The target is a stress-response A/B barrel domain-containing protein from Hyphomicrobiales.

Target sequence: MQHMAVFNLRYAPESSEEASFIKTIEYLGTLQGVKNYKVWRQTGAQADFAFAISMEFETVADFRSYMLNEDHLNFAYDKWYPHIRNSMDINLEEMTDKEVGRP

Starting nanobody, numbered sequentially along the chain: QVQLQESGGGLVQAGGSLRLSCAASGSISSDDLMGWYRQAPGKEREFVAGIIGGIITKYADSVKGRFTISRDNAKNTVYLQMNSLKPEDTAVYYCAVAYFEDLPENTEDAKGYNYWGQGTQVTVSS

Backbone model:
């Protein structure tokens, strides 16, 4: 399954605080069960969110374990929420070939 | 503005349990940070537990596994369930709130909070 968070920061674009935060969130890619961790900059016009992170988990159970893991909770409390203006979580499961009409 | 009222303190023997409550009046969102701090005589106020968004929690190492913070957003009330109490848990316990838009950079720093309760005494006898 795919987990994404789209977000805006409390800092001016291209500020040192922005750069520092982007470096800080690399930590999330080191947490148990996280695969294919990426940090993204929004390039679309009229988009509501300037940044995203994405990660993958082999199972929903692995994702649930990540969400409840103490290291994740502490990071979210200390290093994520104090810097976020707003955010949205996006949790996705790939549709099967049958569901999308592939043979 | 926010006003905070703690309750549930008292005298308990070591190994016992207490549940603290903190009712908030005023406009509080589920995204706001609510926390518990404590101060023993002659010591500085120290972080005990905090909760953001109703599910994002953090605990001081000294209480981890024994205390549980929770929040009832409908009642604007935060709770601290205190189990396996020890004499060193004896302190005045304070509830604190910071608005999400004004979160302190160091969320454990008591100086970063704008609103505090009056405190409730917890005494754990040996």
């Amino acid at each position: 399954m795919q987990h994404m968070a789209v977000f805006n920061l409390r800092y001016a674009p291209e500020s040192s605080e922005e750069a520092s935060f982007i470096k800080t969130i690399e930590y999330l890619g080191t947490l148990q069960g996280v695969k294919n961790y990426k940090v993204w900059r929004q390039t679309g016009a009229q988009a509501d969110f300037a940044f995203a992170i994405s990660m993958e988990f082999e199972t929903v159970a692995d994702f649930r374990s990540y969400m409840l893991n103490e290291d994740h909770l502490n990071f979210a409390y200390d290093k994520w929420y104090p810097h976020i203006r707003n955010s949205m979580d996006i949790n996705l499961e790939e549709m099967t070939d049958k569901e999308v009409g592939r043979p | 503005q926010v006003q905070l009222q703690e309750s549930g303190g008292g005298l308990v023997q070591a190994g016992g349990s207490l549940r603290l409550s903190c009712a908030a009046s005023g406009s509080i969102s589920s995204d706001d940070l609510m926390g518990w701090y404590r101060q023993a005589p002659g010591k500085e106020r120290e972080f005990v537990a905090g909760i953001i968004g109703g599910i994002i929690t953090k605990y001081a190492d000294s209480v981890k596994g024994r205390f549980t913070i929770s929040r009832d957003n409908a009642k604007n009330t935060v709770y601290l369930q205190m189990n396996s109490l020890k004499p060193e848990d004896t302190a005045v316990y304070y509830c604190a709130v910071a608005y999400f838009e004004d979160l302190p950079e160091n969320t454990e720093d008591a100086k970063g909070y704008n609103y505090w309760g009056q405190g409730t005494q917890v005494t754990v006898s040996s």

Nothing here is measured experimentally; all structures and binding effects are computational predictions.

Q: Pick the word for the predicted binding of the nanobody's Tyr113→Arg mutant: stronger or weaker?

A: Weaker than the starting design, which remains the baseline. Tyr113, in the binder's CDR3 loop, only grazes target Tyr77, and the mutant cannot be placed reliably on the target. So faint a contact does little to explain the loss.

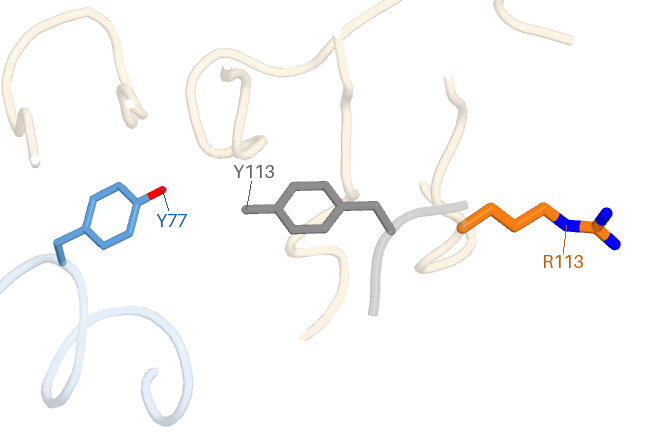
Tyr113→Arg overlaid on the baseline pose near target Tyr77, with the old side chain gray, the new one orange and target residues blue. In every panel, a dashed line is a polar contact in that particular model; some don't hold up in repeat predictions, and the text doesn't count them.

Q: Before Ile51→Met, Glu101→Tyr and Glu108→His go on an order sheet together, are they predicted to hurt binding?

A: Yes, badly. In the baseline, CDR2's Ile51 brushes target Tyr77, while in CDR3 Glu101 makes a backbone hydrogen bond to target Arg10 and Glu108 sits near the like-charged target Asp78. Removing that repulsion sounds helpful, but the mutant has no dependable pose, and no single edit can be blamed.

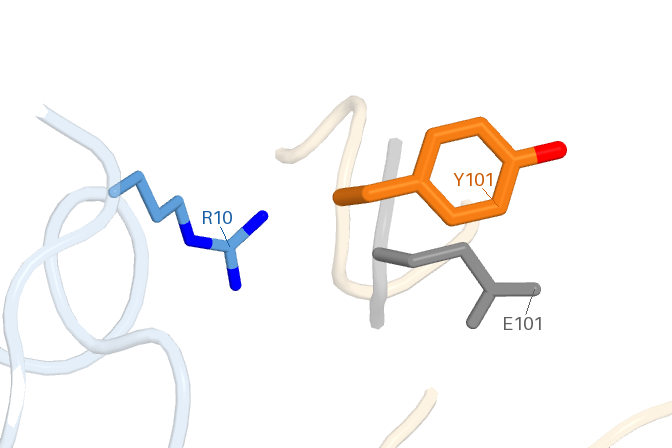
Glu101→Tyr overlaid on the baseline pose beside target Arg10.

Q: If Glu101→Asp and Leu103→Pro are made, would you expect a stronger or weaker binder?

A: Much weaker, in the prediction. The baseline's Glu101 bonds to target Arg10, and its Leu103 rests against target Tyr81 and Pro82. The mutant finds no convincing placement. Proline restricts the backbone and might distort CDR3, though the shorter acid at 101 could also contribute.

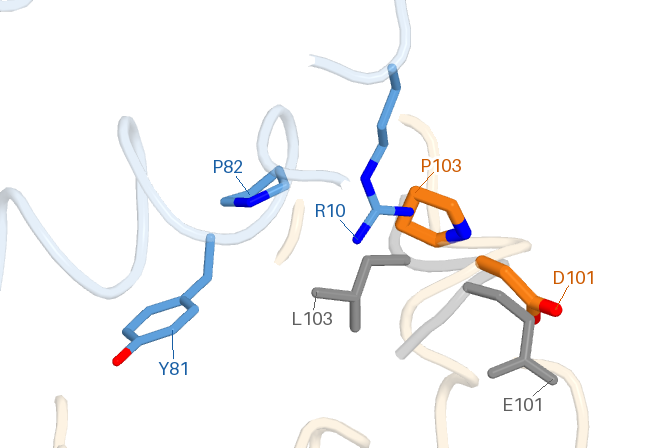
Leu103→Pro and Glu101→Asp overlaid on the baseline pose with target Arg10, Tyr81 and Pro82.

Q: Do Ile52→Trp, Ile56→Leu and Phe100→Tyr together damage predicted binding?

A: They do, severely. The binder's two CDR2 isoleucines cover target Tyr77 and Tyr81, with Ile56 also reaching Ala76. Its Phe100 meets target Tyr81 and makes a backbone hydrogen bond to target Arg10. The mutant's pose is uncertain; reshaping three side chains around one tyrosine may spoil a close fit.

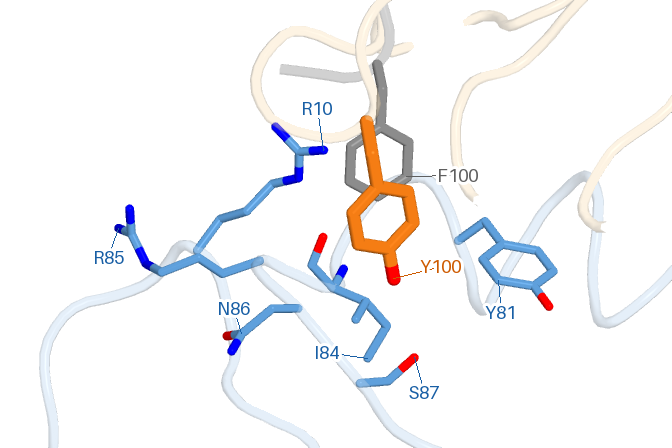
Phe100→Tyr with target Arg10, Tyr81, Ile84 and Arg85.

Q: Is the mutant with Ile55→Phe and Ala98→Val predicted to bind more strongly than the baseline?

A: Yes, and it becomes the new baseline. CDR2's Ile55 only skims target Leu73, whereas phenylalanine packs against both Leu73 and Met67, a greasy helical patch well suited to a flat ring. CDR3 position 98 makes no lasting target contact either way. The ring is the likelier cause, but the edits are not separated.

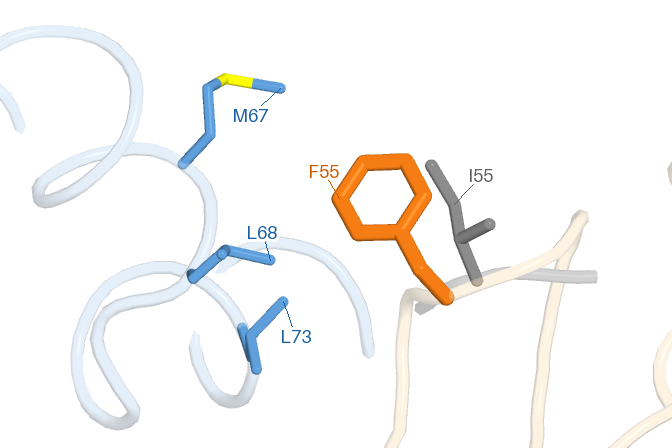
Ile55→Phe with target Met67, Leu68 and Leu73.

Q: Stronger or weaker: which describes predicted binding with Phe55→Ile and Thr107→Arg?

A: Weaker, by a wide margin. The first edit removes the ring from target Met67 and Leu73. The second puts a long, charged side chain where CDR3's compact threonine nestles against target Tyr77 and Pro82. No reliable pose emerges. Since the starting design accommodates Ile55, crowding by arginine is a reasonable suspicion.

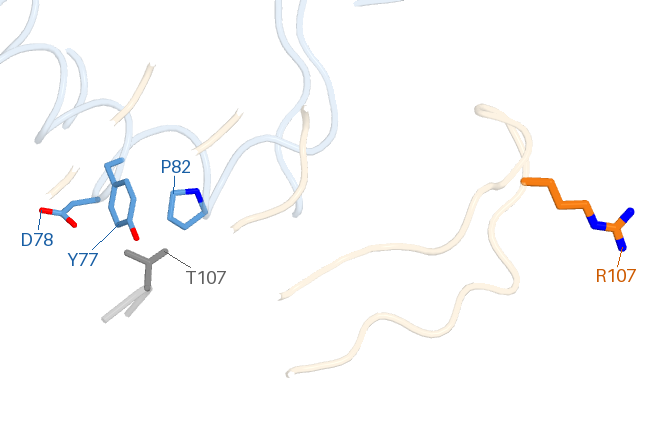
Thr107→Arg overlaid on the baseline pose with target Tyr77, Asp78 and Pro82.

Q: Before ordering Leu103→Ile, should we expect it to hurt binding?

A: No, it is predicted to help, and it is carried forward. Leucine touches target Tyr81 and Pro82; isoleucine keeps Pro82 and gains a backbone hydrogen bond to target Arg10. Binder Thr107 also gains a hydrogen bond to target Asp78, and binder Glu108 no longer sits close to that acid, although framework Lys64 stops packing on target Glu70. Branching nearer the backbone may settle CDR3 into a better shape.

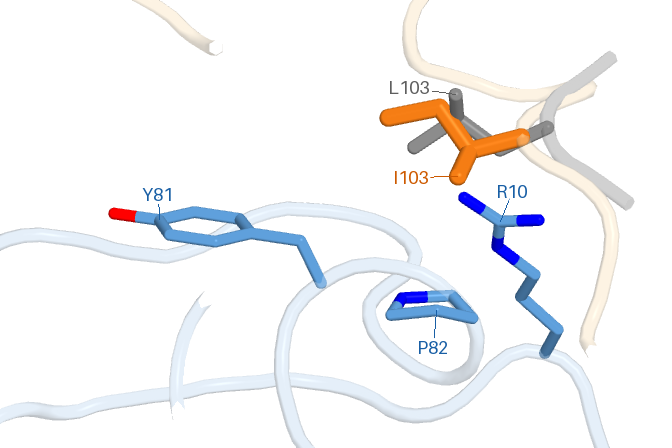
Leu103→Ile with target Arg10, Tyr81 and Pro82.

Q: If Ile103→Glu is made, would you call the predicted result a stronger or weaker binder?

A: Far weaker. Isoleucine provides the backbone bond to target Arg10 and a nonpolar contact with target Pro82, while the glutamate mutant has no trustworthy pose. An acid might seem a good partner for Arg10, but the side chain here lies against proline, where shedding water from a charge is probably costly.

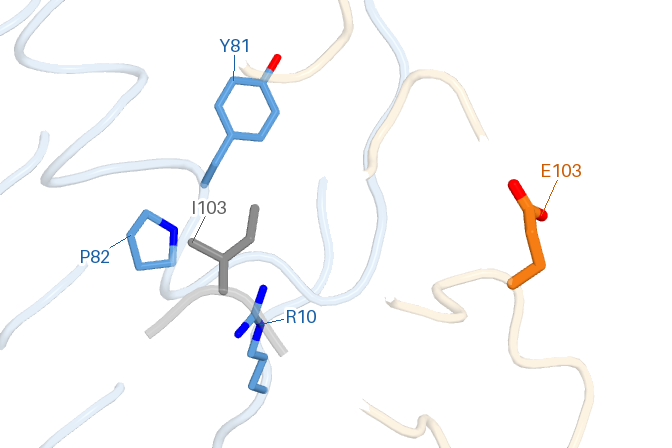
Ile103→Glu overlaid on the baseline pose with target Arg10, Tyr81 and Pro82.

Q: Assess whether Ile103→Asp damages predicted binding.

A: It does; binding suffers heavily. Again no clear pose replaces isoleucine's contacts with target Arg10 and Pro82. With acids of both lengths faring poorly, the trouble seems to be charge in a spot that prefers hydrocarbon.

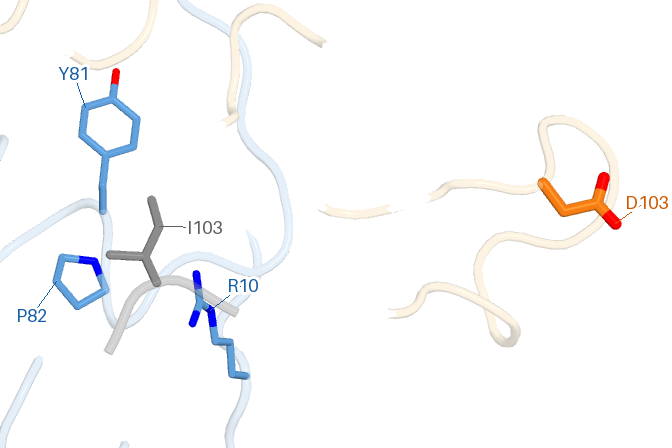
Ile103→Asp overlaid on the baseline pose with target Arg10, Tyr81 and Pro82.

Q: Does combining Phe55→Met, Phe100→Tyr and Glu105→Tyr give a stronger predicted binder than the baseline?

A: No, a weaker one. Met55 keeps target Met67 but loses Leu73. Tyr100 holds target Arg10 and Tyr81 but loses the baseline's contact with Ile84. In CDR3, Tyr105 retains glutamate's hydrogen bond to target Tyr11 and contact with His83, and adds Pro82. The lost hydrophobic packing may outweigh that gain.

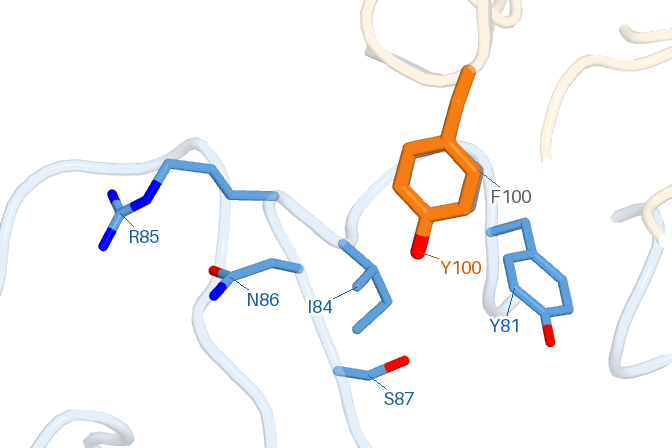
Phe100→Tyr with target Tyr81, Ile84 and Arg85.

Q: Choose the word for predicted binding after Gly50→Glu, Thr57→Ser and Tyr113→Ile: stronger or weaker?

A: Much weaker. All three original residues lightly touch target Tyr77, and CDR2's Thr57 also skims target Leu73 and Asn74. The mutant cannot be positioned with confidence. Gly50, also in CDR2, may leave no room for a charged side chain, but these slight contacts cannot identify the cause.

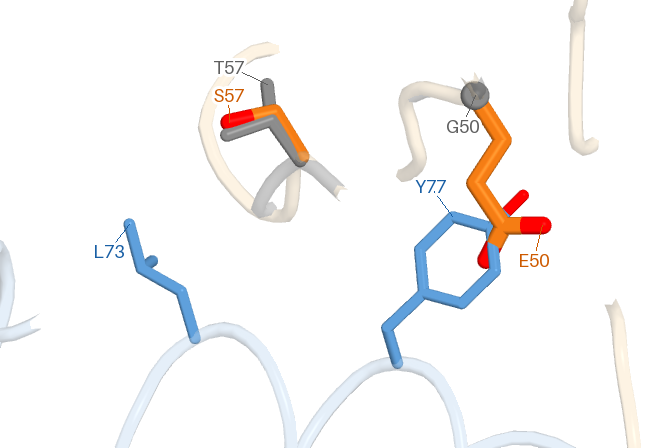
Thr57→Ser and Gly50→Glu overlaid on the baseline pose with target Leu73 and Tyr77.

Q: Before Leu33→Met goes on an order sheet, is it predicted to hurt binding?

A: No, it is essentially neutral, and the baseline keeps leucine. Both side chains reach from CDR1 to target Tyr77, and binder Lys64 regains its packing on target Glu70. Flexible methionine, similar in size, appears to do the same job.

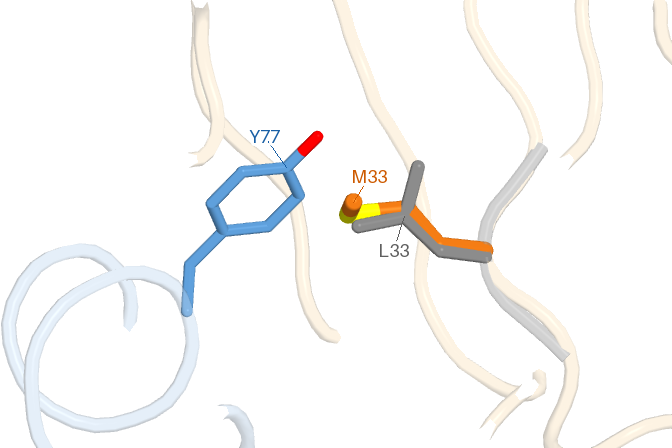
Leu33→Met beside target Tyr77.

Q: With Leu33→Phe, would you expect a stronger or weaker binder?

A: The prediction is far weaker. The ring touches more, adding target Tyr81 and Pro82 to Tyr77, and binder Thr107 picks up Pro82. However, binder Ile103 loses its bond to target Arg10, binder Glu105 lets go of target Tyr11 and His83, and binder Glu108 again nears target Asp78. The extra bulk seems to displace CDR3, costing more than it gains.

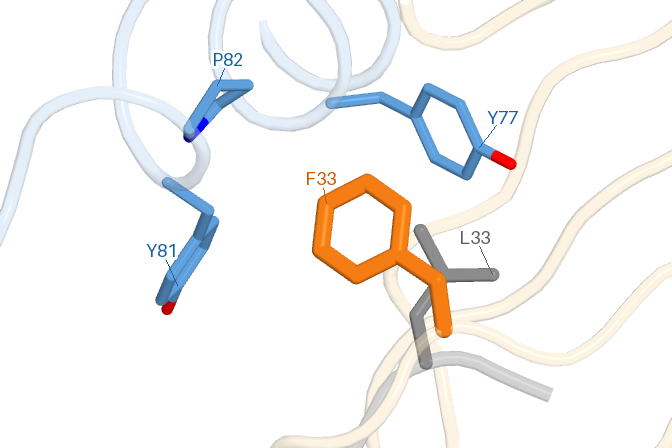
Leu33→Phe with target Tyr77, Tyr81 and Pro82.

Q: Assess whether Phe55→Trp with Ile56→Leu harms predicted binding.

A: It does, greatly. Tryptophan gives up phenylalanine's packing on target Met67 and Leu73, merely brushing Leu73 and Tyr81. Leu56 keeps target Ala76, Tyr77 and Tyr81 and adds Leu73. The larger ring may not fit the patch, though Leu56 appears only in much weaker mutants and cannot be cleared.

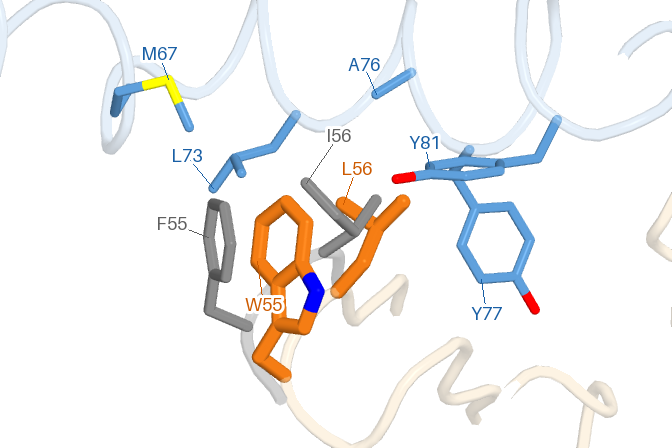
Ile56→Leu and Phe55→Trp with target Met67, Leu73, Ala76, Tyr77 and Tyr81.

Q: Is the Glu105→Arg mutant predicted to be stronger than the baseline?

A: No, about equivalent, so it is not kept. Like glutamate, arginine hydrogen-bonds to target Tyr11 and leans on His83. It adds packing against Tyr11, and binder Lys64 again packs on target Glu70. The sign of the charge at 105 apparently matters little.

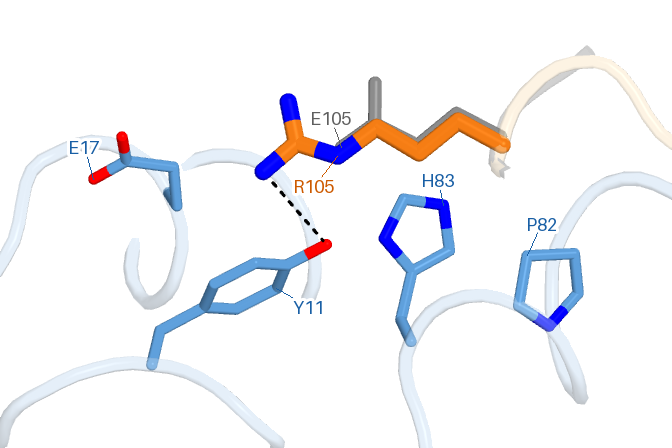
Glu105→Arg with target Tyr11, Glu17, Pro82 and His83.

Q: Which word fits predicted binding with Gly54→Val, Glu101→Arg and Glu105→Leu: stronger or weaker?

A: Stronger, and all three are kept. CDR2 position 54 has no persistent target contact before or after. Arg101 preserves the backbone bond to target Arg10 but brings a like charge near target Arg85. Leu105 trades target Tyr11 and His83 for packing on Pro82. That nonpolar contact may help, but the contacts do not clearly explain the gain, and no edit can claim it alone.

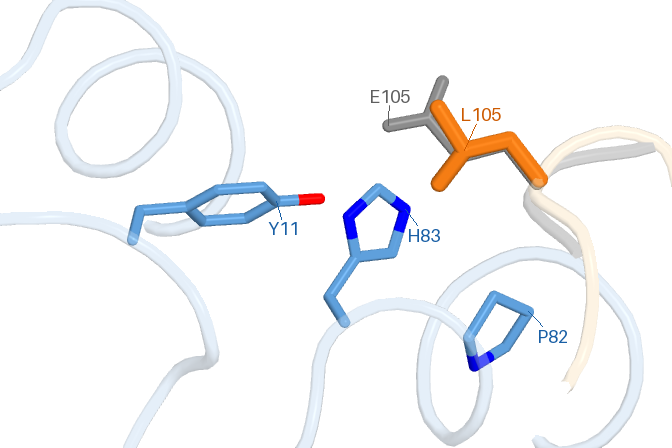
Glu105→Leu with target Tyr11, Pro82 and His83.

This mutant is the best overall, predicted to bind far better than the start, with moderate confidence in its modelled interface. It carries Gly54→Val, Ile55→Phe, Ala98→Val, Glu101→Arg, Leu103→Ile and Glu105→Leu.

Final sequence: QVQLQESGGGLVQAGGSLRLSCAASGSISSDDLMGWYRQAPGKEREFVAGIIGVFITKYADSVKGRFTISRDNAKNTVYLQMNSLKPEDTAVYYCAVVYFRDIPLNTEDAKGYNYWGQGTQVTVSS

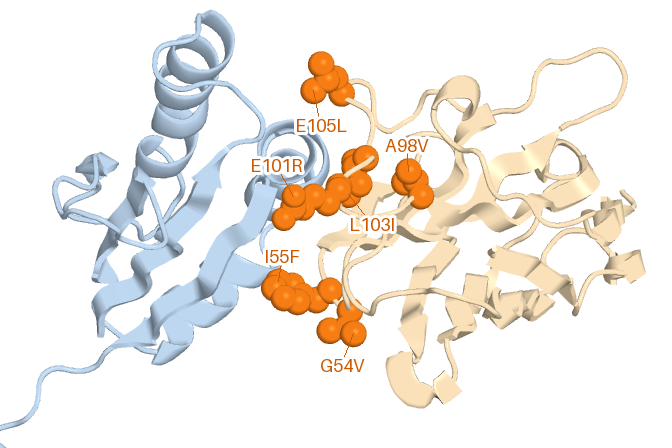
The final complex, with the target pale blue, the binder pale orange and side chains that differ from the start as orange spheres.

Q: What does this target want from a binder?

A: The predictions favor closely fitted hydrophobic side chains over its helical face. Binder Leu33, Ile52, Ile56 and Phe100 cover the region around target Tyr77 and Tyr81, and position 33 accepts leucine or methionine. Phenylalanine at 55 spans target Met67 and Leu73, while Ile103 and Leu105 meet target Pro82, although 105 also tolerates either charge.

Polar contacts frame this patch. Binder positions 100, 101 and 103 make backbone hydrogen bonds to target Arg10, binder Thr107 hydrogen-bonds to target Asp78, and binder Lys58 and Lys64 form salt bridges with target Asp78 and Glu70, respectively.

The predictions argue against acids at binder position 103, phenylalanine at 33 and arginine at 113. Tryptophan at 52 or 55, tyrosine at 100, proline at 103, glutamate at 50 and arginine at 107 are suspect, but appear only alongside other edits. Above all, extra bulk seems a poor trade when it disturbs CDR3's hold on the target.